# Substitutions in a nanobody against an ABM domain-containing protein

The target was an ABM domain-containing protein from Actinomycetota.

Target sequence: MSVVVVAVLTPKPDRRGEVRAALVEAVEATHHEPGCELYSLNENDGAFVFVERWASREALDAHLAGPVLKKLGAVFADAVVDSNVQILSPVAAGDPAKSSV

Starting nanobody, numbered sequentially rather than by an antibody scheme: EVQLLESGGGEVQPGGSLRLSCAASGFTFSDYDMSWYRQAPGKQREWVSTITKSGTIYYAESVKGRFTISRDNAKNTLYLQMSSLRAEDTAVYYCAKWDLDIDIGFITQLVPDYWGQGTLVTVKP

The two are predicted to dock like this:
């Protein structure tokens, strides 16, 4: 059963560029992980937002335990002031072409 | 209440070995992933190694083959055996605890929730 994740990260304003570079590197690495169906980095003036889809909960758990996130842990501890991560189940409704992430 | 206390740092010649320990208290040690990080003077903190609660082990590429992470759940202690040490390994080494308590709709921490005070490793030129 696919799993959807939305993660919102608020960088320190003076460290935003450093955080952005680390997140881009993480995207490139994560796209090679088994079960990664979507790992999409997005931004506005104050935040970075990941929208993710994983083939299974097991694939997501492997990602969370894995080296990409552990490597990011140092950057996040030093340069990110807030994070908010939601782990979600898709709701089957309406036209799948418009309701699926 | 949660405490992580690193020890075992010191000065060593290139090619030498050290064993770092991290004594943990205030939580059920076996339930959590544990990591080593390091910070060299003037540089950003970087990840070194992780051992998960299930025993899976990961290393940063720069230390693979030279460092060995392990844990002793009966003694609530995390270890880092360092060998073939190089000048670039000079850093303060930190023990870190992860709380990845995840449920559907739950906010997951993306950072270690506790850090030790660190232990200094100096590899002489």
């Amino acid at each position: 059963m696919s799993v959807v994740v939305v993660a919102v990260l608020t960088p320190k304003p003076d460290r935003r560029g450093e955080v952005r570079a680390a997140l881009v590197e993480a995207v490139e690495a994560t796209h090679h992980e088994p079960g990664c169906e979507l790992y999409s980095l997005n931004e506005n003036d104050g935040a970075f937002v990941f929208v993710e889809r994983w083939a299974s909960r097991e694939a997501l758990d492997a990602h969370l335990a894995g080296p990409v996130l552990k490597k990011l842990g140092a950057v996040f501890a030093d340069a990110v002031v807030d994070s908010n991560v939601q782990i979600l189940s898709p709701v089957a409704a309406g036209d799948p072409a418009k309701s699926s992430v | 209440e949660v405490q992580l206390l690193e020890s075992g740092g010191g000065e060593v010649q290139p090619g030498g070995s050290l064993r770092l320990s991290c004594a943990a208290s205030g939580f059920t040690f076996s339930d959590y992933d544990m990591s080593w990080y390091r910070q060299a003077p003037g540089k950003q903190r970087e990840w070194v190694s992780t051992i998960t609660k299930s025993g899976t082990i990961y290393y940063a590429e720069s230390v693979k083959g030279r460092f060995t992470i392990s844990r002793d759940n009966a003694k609530n202690t995390l270890y880092l055996q360092m060998s073939s040490l190089r000048a670039e390994d000079t850093a303060v080494y930190y023990c870190a605890k992860w709380d990845l308590d995840i449920d559907i709709g739950f906010i997951t921490q993306l950072v270690p929730d506790y850090w030790g005070q660190g232990t200094l490793v100096t590899v002489k030129p």

All structures and changes in binding were predicted by computation, not measured.

## Asp33Tyr

Asp33, in the nanobody's CDR1, lay against Lys70 of a target helix and formed a salt bridge with it. In short, predicted binding with tyrosine was far worse. The mutant could not be placed reliably, perhaps because a bulky, neutral ring cannot replace a charge pair.

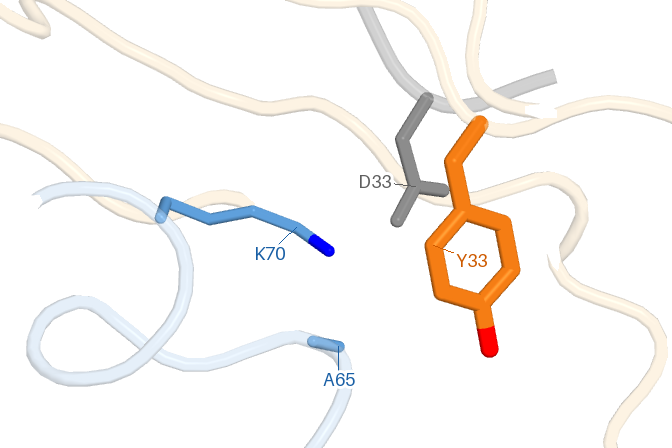
Asp33Tyr beside target Ala65 and Lys70, with the old side chain in gray, the new one in orange and target residues in blue. These views use one predicted model apiece and draw its polar contacts as dashes; the discussion ignores those that don't recur across predictions.

## Val111Glu

Val111, in CDR3, rested on the target's helical Phe76. With glutamate, modelled binding came out far weaker than for the parent sequence. No dependable complex emerged, although a charge beside the aromatic ring may have been costly.

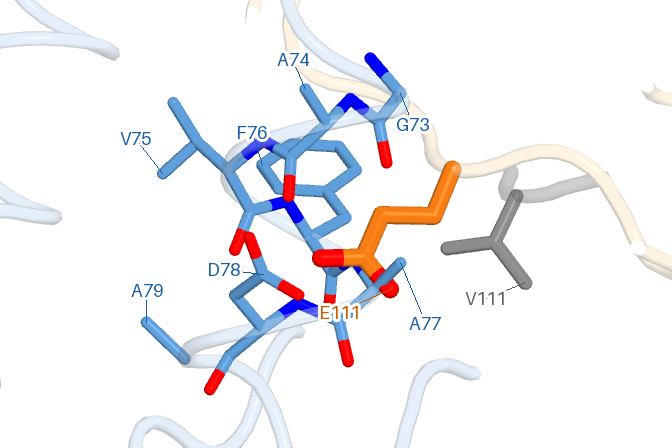
Val111Glu near target Phe76, Ala77 and Asp78.

## Pro112Ser

Pro112 of CDR3 sat against Gly73 in a target helix. Taken alone, the serine substitution was predicted to make binding far less tight. The binding mode became uncertain; proline may have both stiffened the loop and covered the flat surface that glycine leaves.

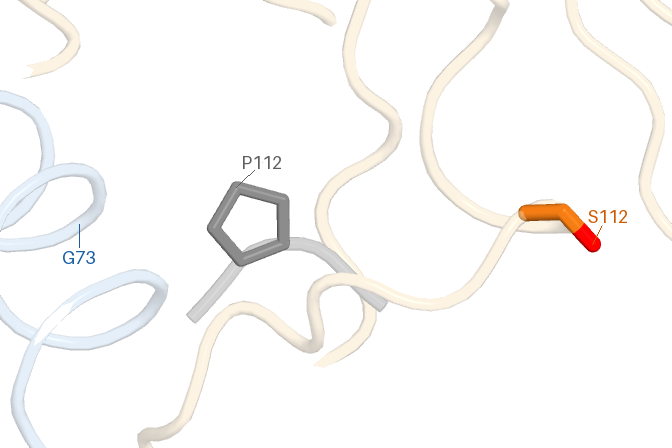
Pro112Ser opposite target Gly73.

## Ile102Trp + Thr108Ile

In CDR3, Ile102 touched target Leu64 and Ile87 and hydrogen-bonded through its backbone to target Arg57, while Thr108 met target Val85. When both were replaced, expected affinity fell sharply. No trustworthy structure resulted, so crowding by tryptophan could not be distinguished from loss of the threonine hydroxyl.

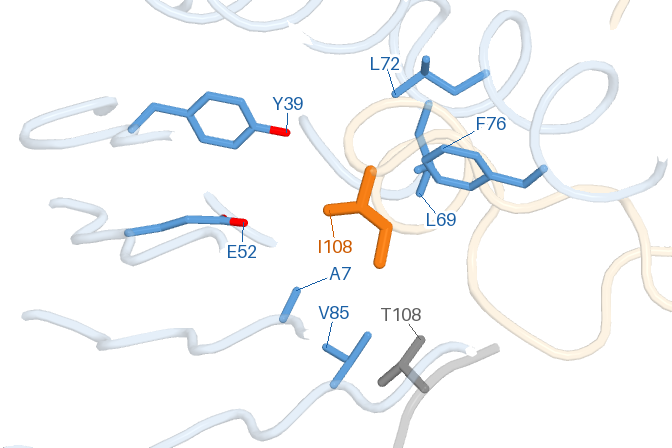
Thr108Ile with target residues including Leu69, Phe76 and Val85.

## Ile104Gly

Ile104 of CDR3 had no persistent contact with the target. Carrying glycine there, the nanobody was predicted to bind more readily, and this mutant became the parent sequence.

Gly104 made no lasting contact either, but nanobody Ile107 now reached target Leu64. The nanobody lost its Arg45 salt bridge, Ile102 hydrogen bond and Trp115 packing, to target Asp78, Arg57 and Ala77 respectively. These contacts did not readily explain the gain; glycine may have eased a turn in the loop.

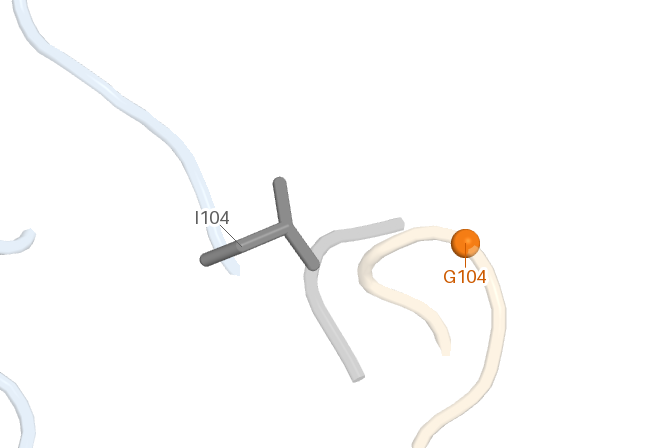
Ile104Gly, with no target residue near enough to be drawn.

## Phe106Val + Leu110Met

In CDR3, Phe106 lay on Gln86 of a target strand, and Leu110 nestled among target Leu69, Phe76 and Val85. Put briefly, the prediction for this pair was far worse.

Val106 only grazed target Val85, while Met110 exchanged that residue for target Leu9. Nanobody Trp115 regained target Ala77, but the backbone bond from nanobody Gly105 to target Ile87 disappeared, as did some packing on target Lys70 and Gly73. Either substitution could have displaced the loop.

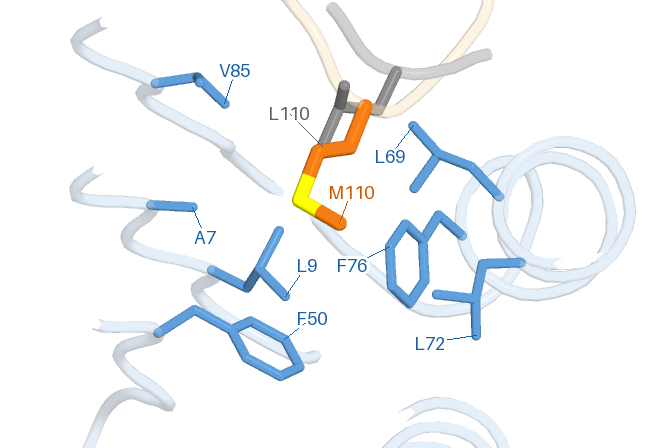
Leu110Met among target Leu9, Leu69, Phe76 and Val85.

## Leu100Asp + Leu110Ile

Leu100 of CDR3 covered the target's helical Leu64 and Leu69, and nanobody Leu110 met target Leu69, Phe76 and Val85. With both substitutions, computed binding came out much weaker. The complex could not be modelled reliably. A carboxylate among leucines and altered branching at position 110 were both plausible causes.

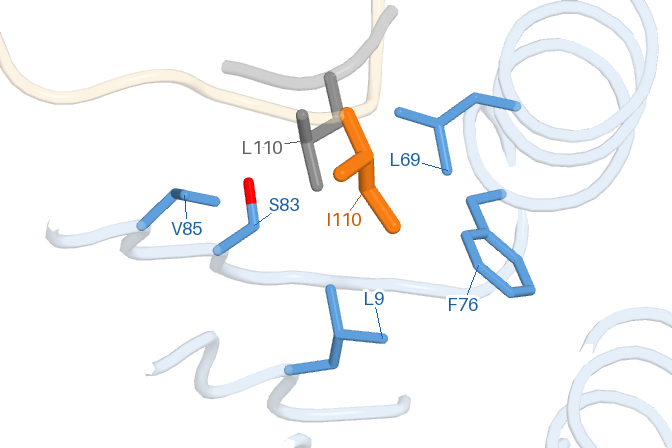
Leu110Ile near target Leu69, Phe76 and Val85.

## Val111Gln

In the current parent sequence, Val111 touched target Phe76 and Ala77. On its own, glutamine was predicted to leave the nanobody far less tightly bound. No clear placement was found, so the longer, polar side chain may have fitted poorly in this version of the loop.

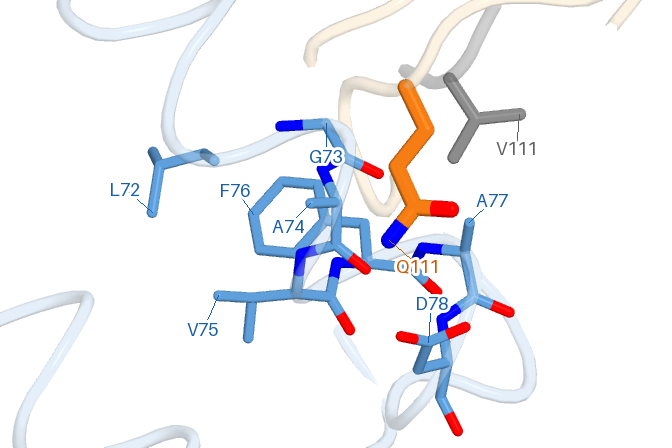
Val111Gln alongside target Gly73, Phe76 and Ala77.

## Phe106Gln

Phe106 of CDR3 leaned on the target strand at Gln86. On its replacement by glutamine, predicted affinity increased, and the substitution joined Ile104Gly in the parent sequence.

Gln106 touched target Asn84 and hydrogen-bonded to target Gln86, and nanobody Thr108 gained a backbone hydrogen bond to target Ser83. An amide, which both donates and accepts hydrogen bonds, probably suited these polar neighbours better than a phenyl ring.

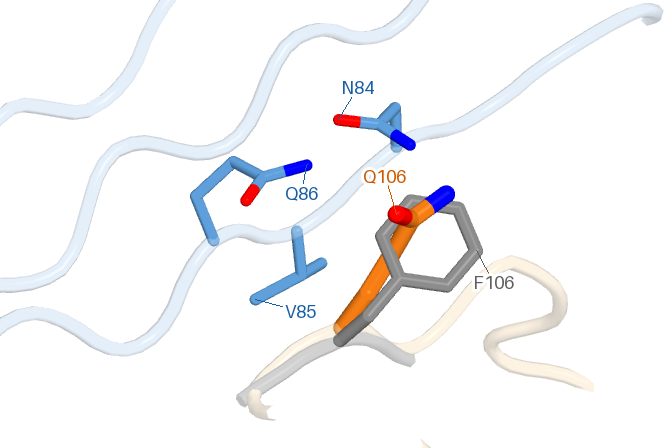
Phe106Gln beside target Asn84, Val85 and Gln86.

## Val111Gln in the Gln106 background

Nanobody Val111 still contacted target Phe76 and Ala77. Given glutamine at this position, the new parent sequence was expected to bind far less readily. Again no convincing complex formed, suggesting that Gln106 had not helped the loop accommodate it.

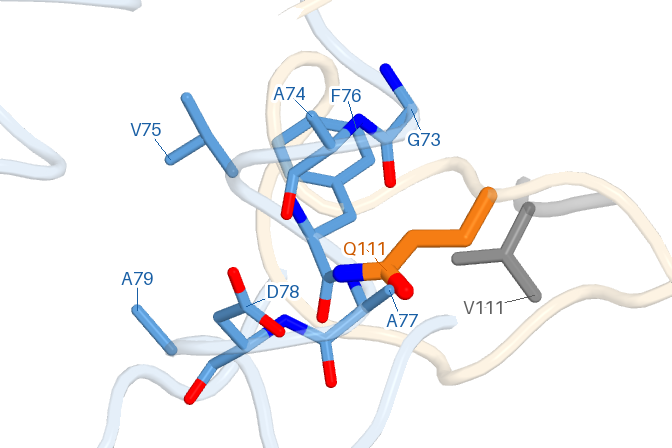
Val111Gln with target residues Gly73 to Ala79.

## Asp33Ser + Val111Ile

Nanobody Asp33 paired with target Lys70, and nanobody Val111 lay on target Phe76 and Ala77. In sum, predicted binding of the double mutant was far worse. Its contacts could not be established. Serine removed a charge and isoleucine added bulk, and either might have been responsible.

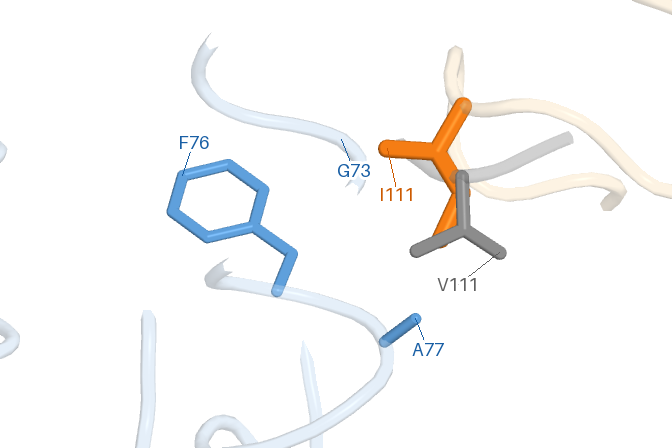
Val111Ile near target Gly73, Phe76 and Ala77.

## Leu100Arg

Leu100 of CDR3 rested against target Leu64 and Leu69. With arginine, modelled binding came out far below that of the parent sequence.

Arg100 found no stable partner, and nanobody Asp33 and Trp98 lost packing on target Leu69, Lys70 and Gly73. New contacts with target Arg57 and Leu9 apparently did not compensate. A long, charged side chain probably suited the hydrophobic patch poorly.

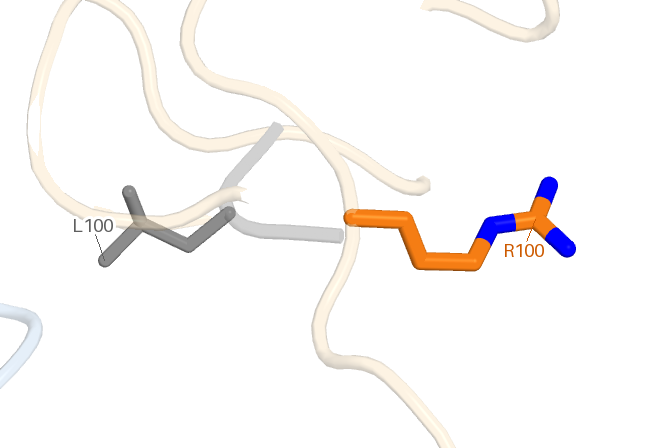
Leu100Arg, with no target residue within drawing distance.

## Leu100Val

The same leucine, covering target Leu64 and Leu69, was next shortened to valine. By itself, this substitution was predicted to loosen binding greatly.

Val100 made no sustained contact. Although nanobody Leu110 reached target Leu9, the Gln106 hydrogen bond and some packing on target Leu69 and Lys70 were lost. Hydrophobicity alone seemed insufficient without leucine's reach.

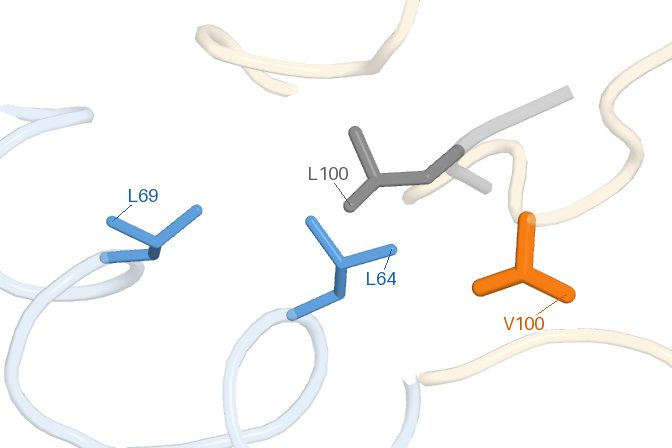
Leu100Val facing target Leu64 and Leu69.

## Gly105Leu

Gly105 of CDR3 shared a backbone-to-backbone hydrogen bond with Ile87 of the target strand. When leucine took its place, expected affinity decreased.

That bond survived, and nanobody Ile102 recovered its bond to target Arg57, but nanobody Trp98 and Leu100 both lost target Leu69. Leucine's more restricted backbone may have shifted the loop.

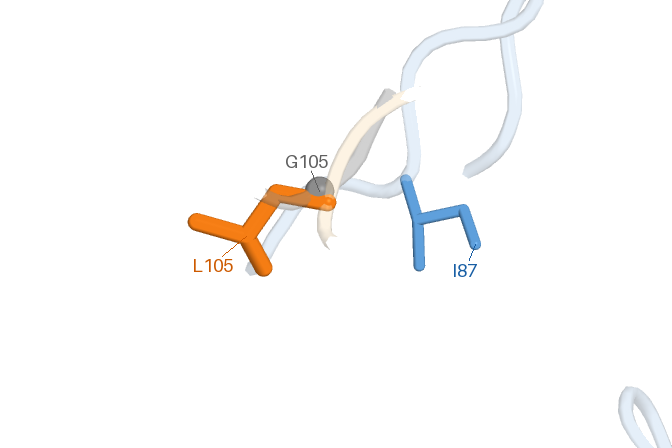
Gly105Leu next to target Ile87.

## Leu110Phe

Leu110 of CDR3 occupied the hollow between target Leu69, Phe76 and Val85. Bearing phenylalanine, the nanobody was predicted to bind much less readily.

Phe110 touched target Leu9, Phe50, Leu69, Leu72 and Phe76 and formed a backbone bond with target Gly73. However, nanobody Asp33 and Trp98 lost packing along the helix. The larger ring perhaps gained local contacts at the expense of the overall fit.

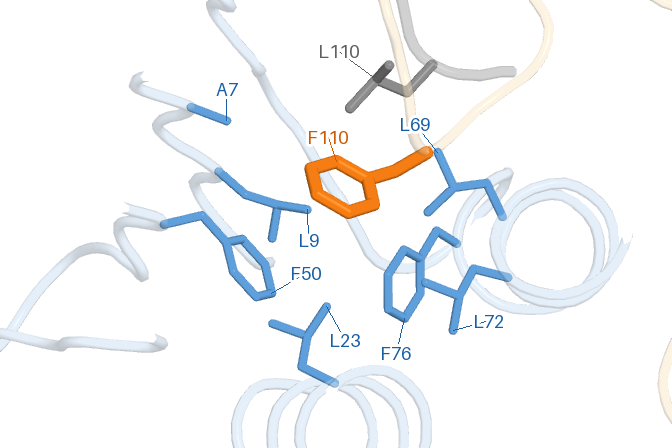
Leu110Phe among target Leu9, Phe50, Leu69, Leu72 and Phe76.

## Thr52Ala

Thr52, in CDR2, only brushed the target's helical Ala65. In a word, predicted binding with alanine was worse.

Ala52 kept that marginal contact, nanobody Ile102 met target Arg57, and nanobody Thr108 lost its bond to target Ser83. Nothing at position 52 itself explained the decline.

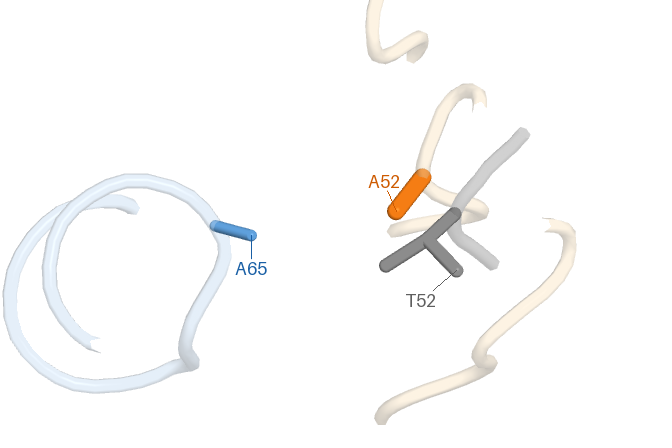
Thr52Ala near target Ala65.

## Gln106Arg + Val111Gln

In CDR3, Gln106 touched target Asn84 and hydrogen-bonded to target Gln86, while Val111 met target Phe76 and Ala77. With both substitutions, computed binding came out stronger than for the parent sequence, and both were retained.

Arg106 lay along target Gln86, Gln111 kept valine's partners, and nanobody Leu100 lost target Leu69. Val111Gln alone had been strongly disfavoured in the same parent sequence, so Arg106 apparently made it acceptable. The contacts did not reveal how, and Gln106Arg was never tested alone.

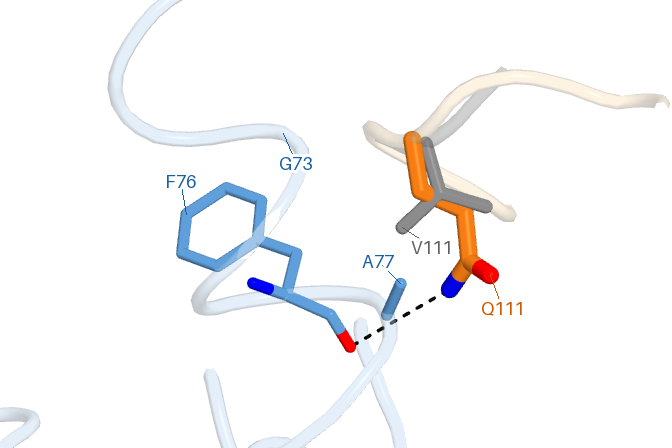
Val111Gln beside target Gly73, Phe76 and Ala77.

## Ile104Gly + Phe106Arg + Val111Gln

This last mutant was the best overall, with far better predicted binding than the starting nanobody.

Final sequence: EVQLLESGGGEVQPGGSLRLSCAASGFTFSDYDMSWYRQAPGKQREWVSTITKSGTIYYAESVKGRFTISRDNAKNTLYLQMSSLRAEDTAVYYCAKWDLDIDGGRITQLQPDYWGQGTLVTVKP

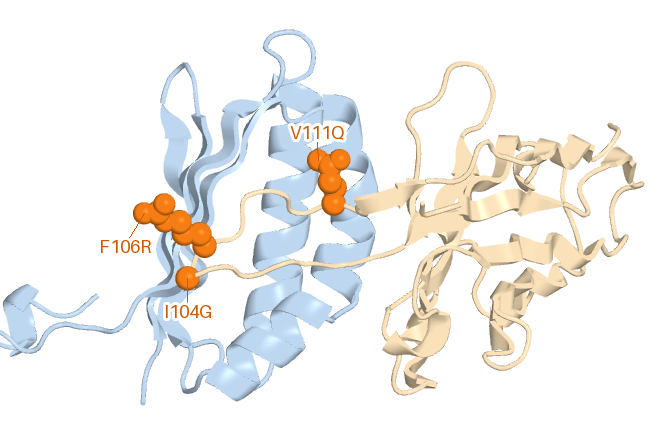
The final complex, with the target in pale blue, the nanobody in pale orange and side chains that differ from the start as orange spheres.

The predictions favoured a binder that engaged both the target's helical face and its neighbouring strand. On the helical side, they preferred acidic Asp33 opposite target Lys70, Pro112 over target Gly73, and leucines at 100 and 110 against the hydrophobic surface of target Leu64, Leu69, Phe76 and Val85. Nanobody Tyr37, Arg45, Trp47, Tyr58 and Trp98 also lined this face but were never varied.

Along the strand, nanobody Gly105, Ile107 and Thr108 supplied backbone hydrogen bonds to target Ile87, Val85 and Ser83. Here the predictions favoured glycines at 104 and 105 and a long, polar side chain at 106. Elsewhere they preferred threonine to alanine at 52, and valine at 111 unless glutamine came with Arg106.

They disfavoured removing the charge at 33 or the proline at 112, shortening or charging Leu100, placing an acid at 111, and enlarging Leu110, even when the larger residue touched more of the target.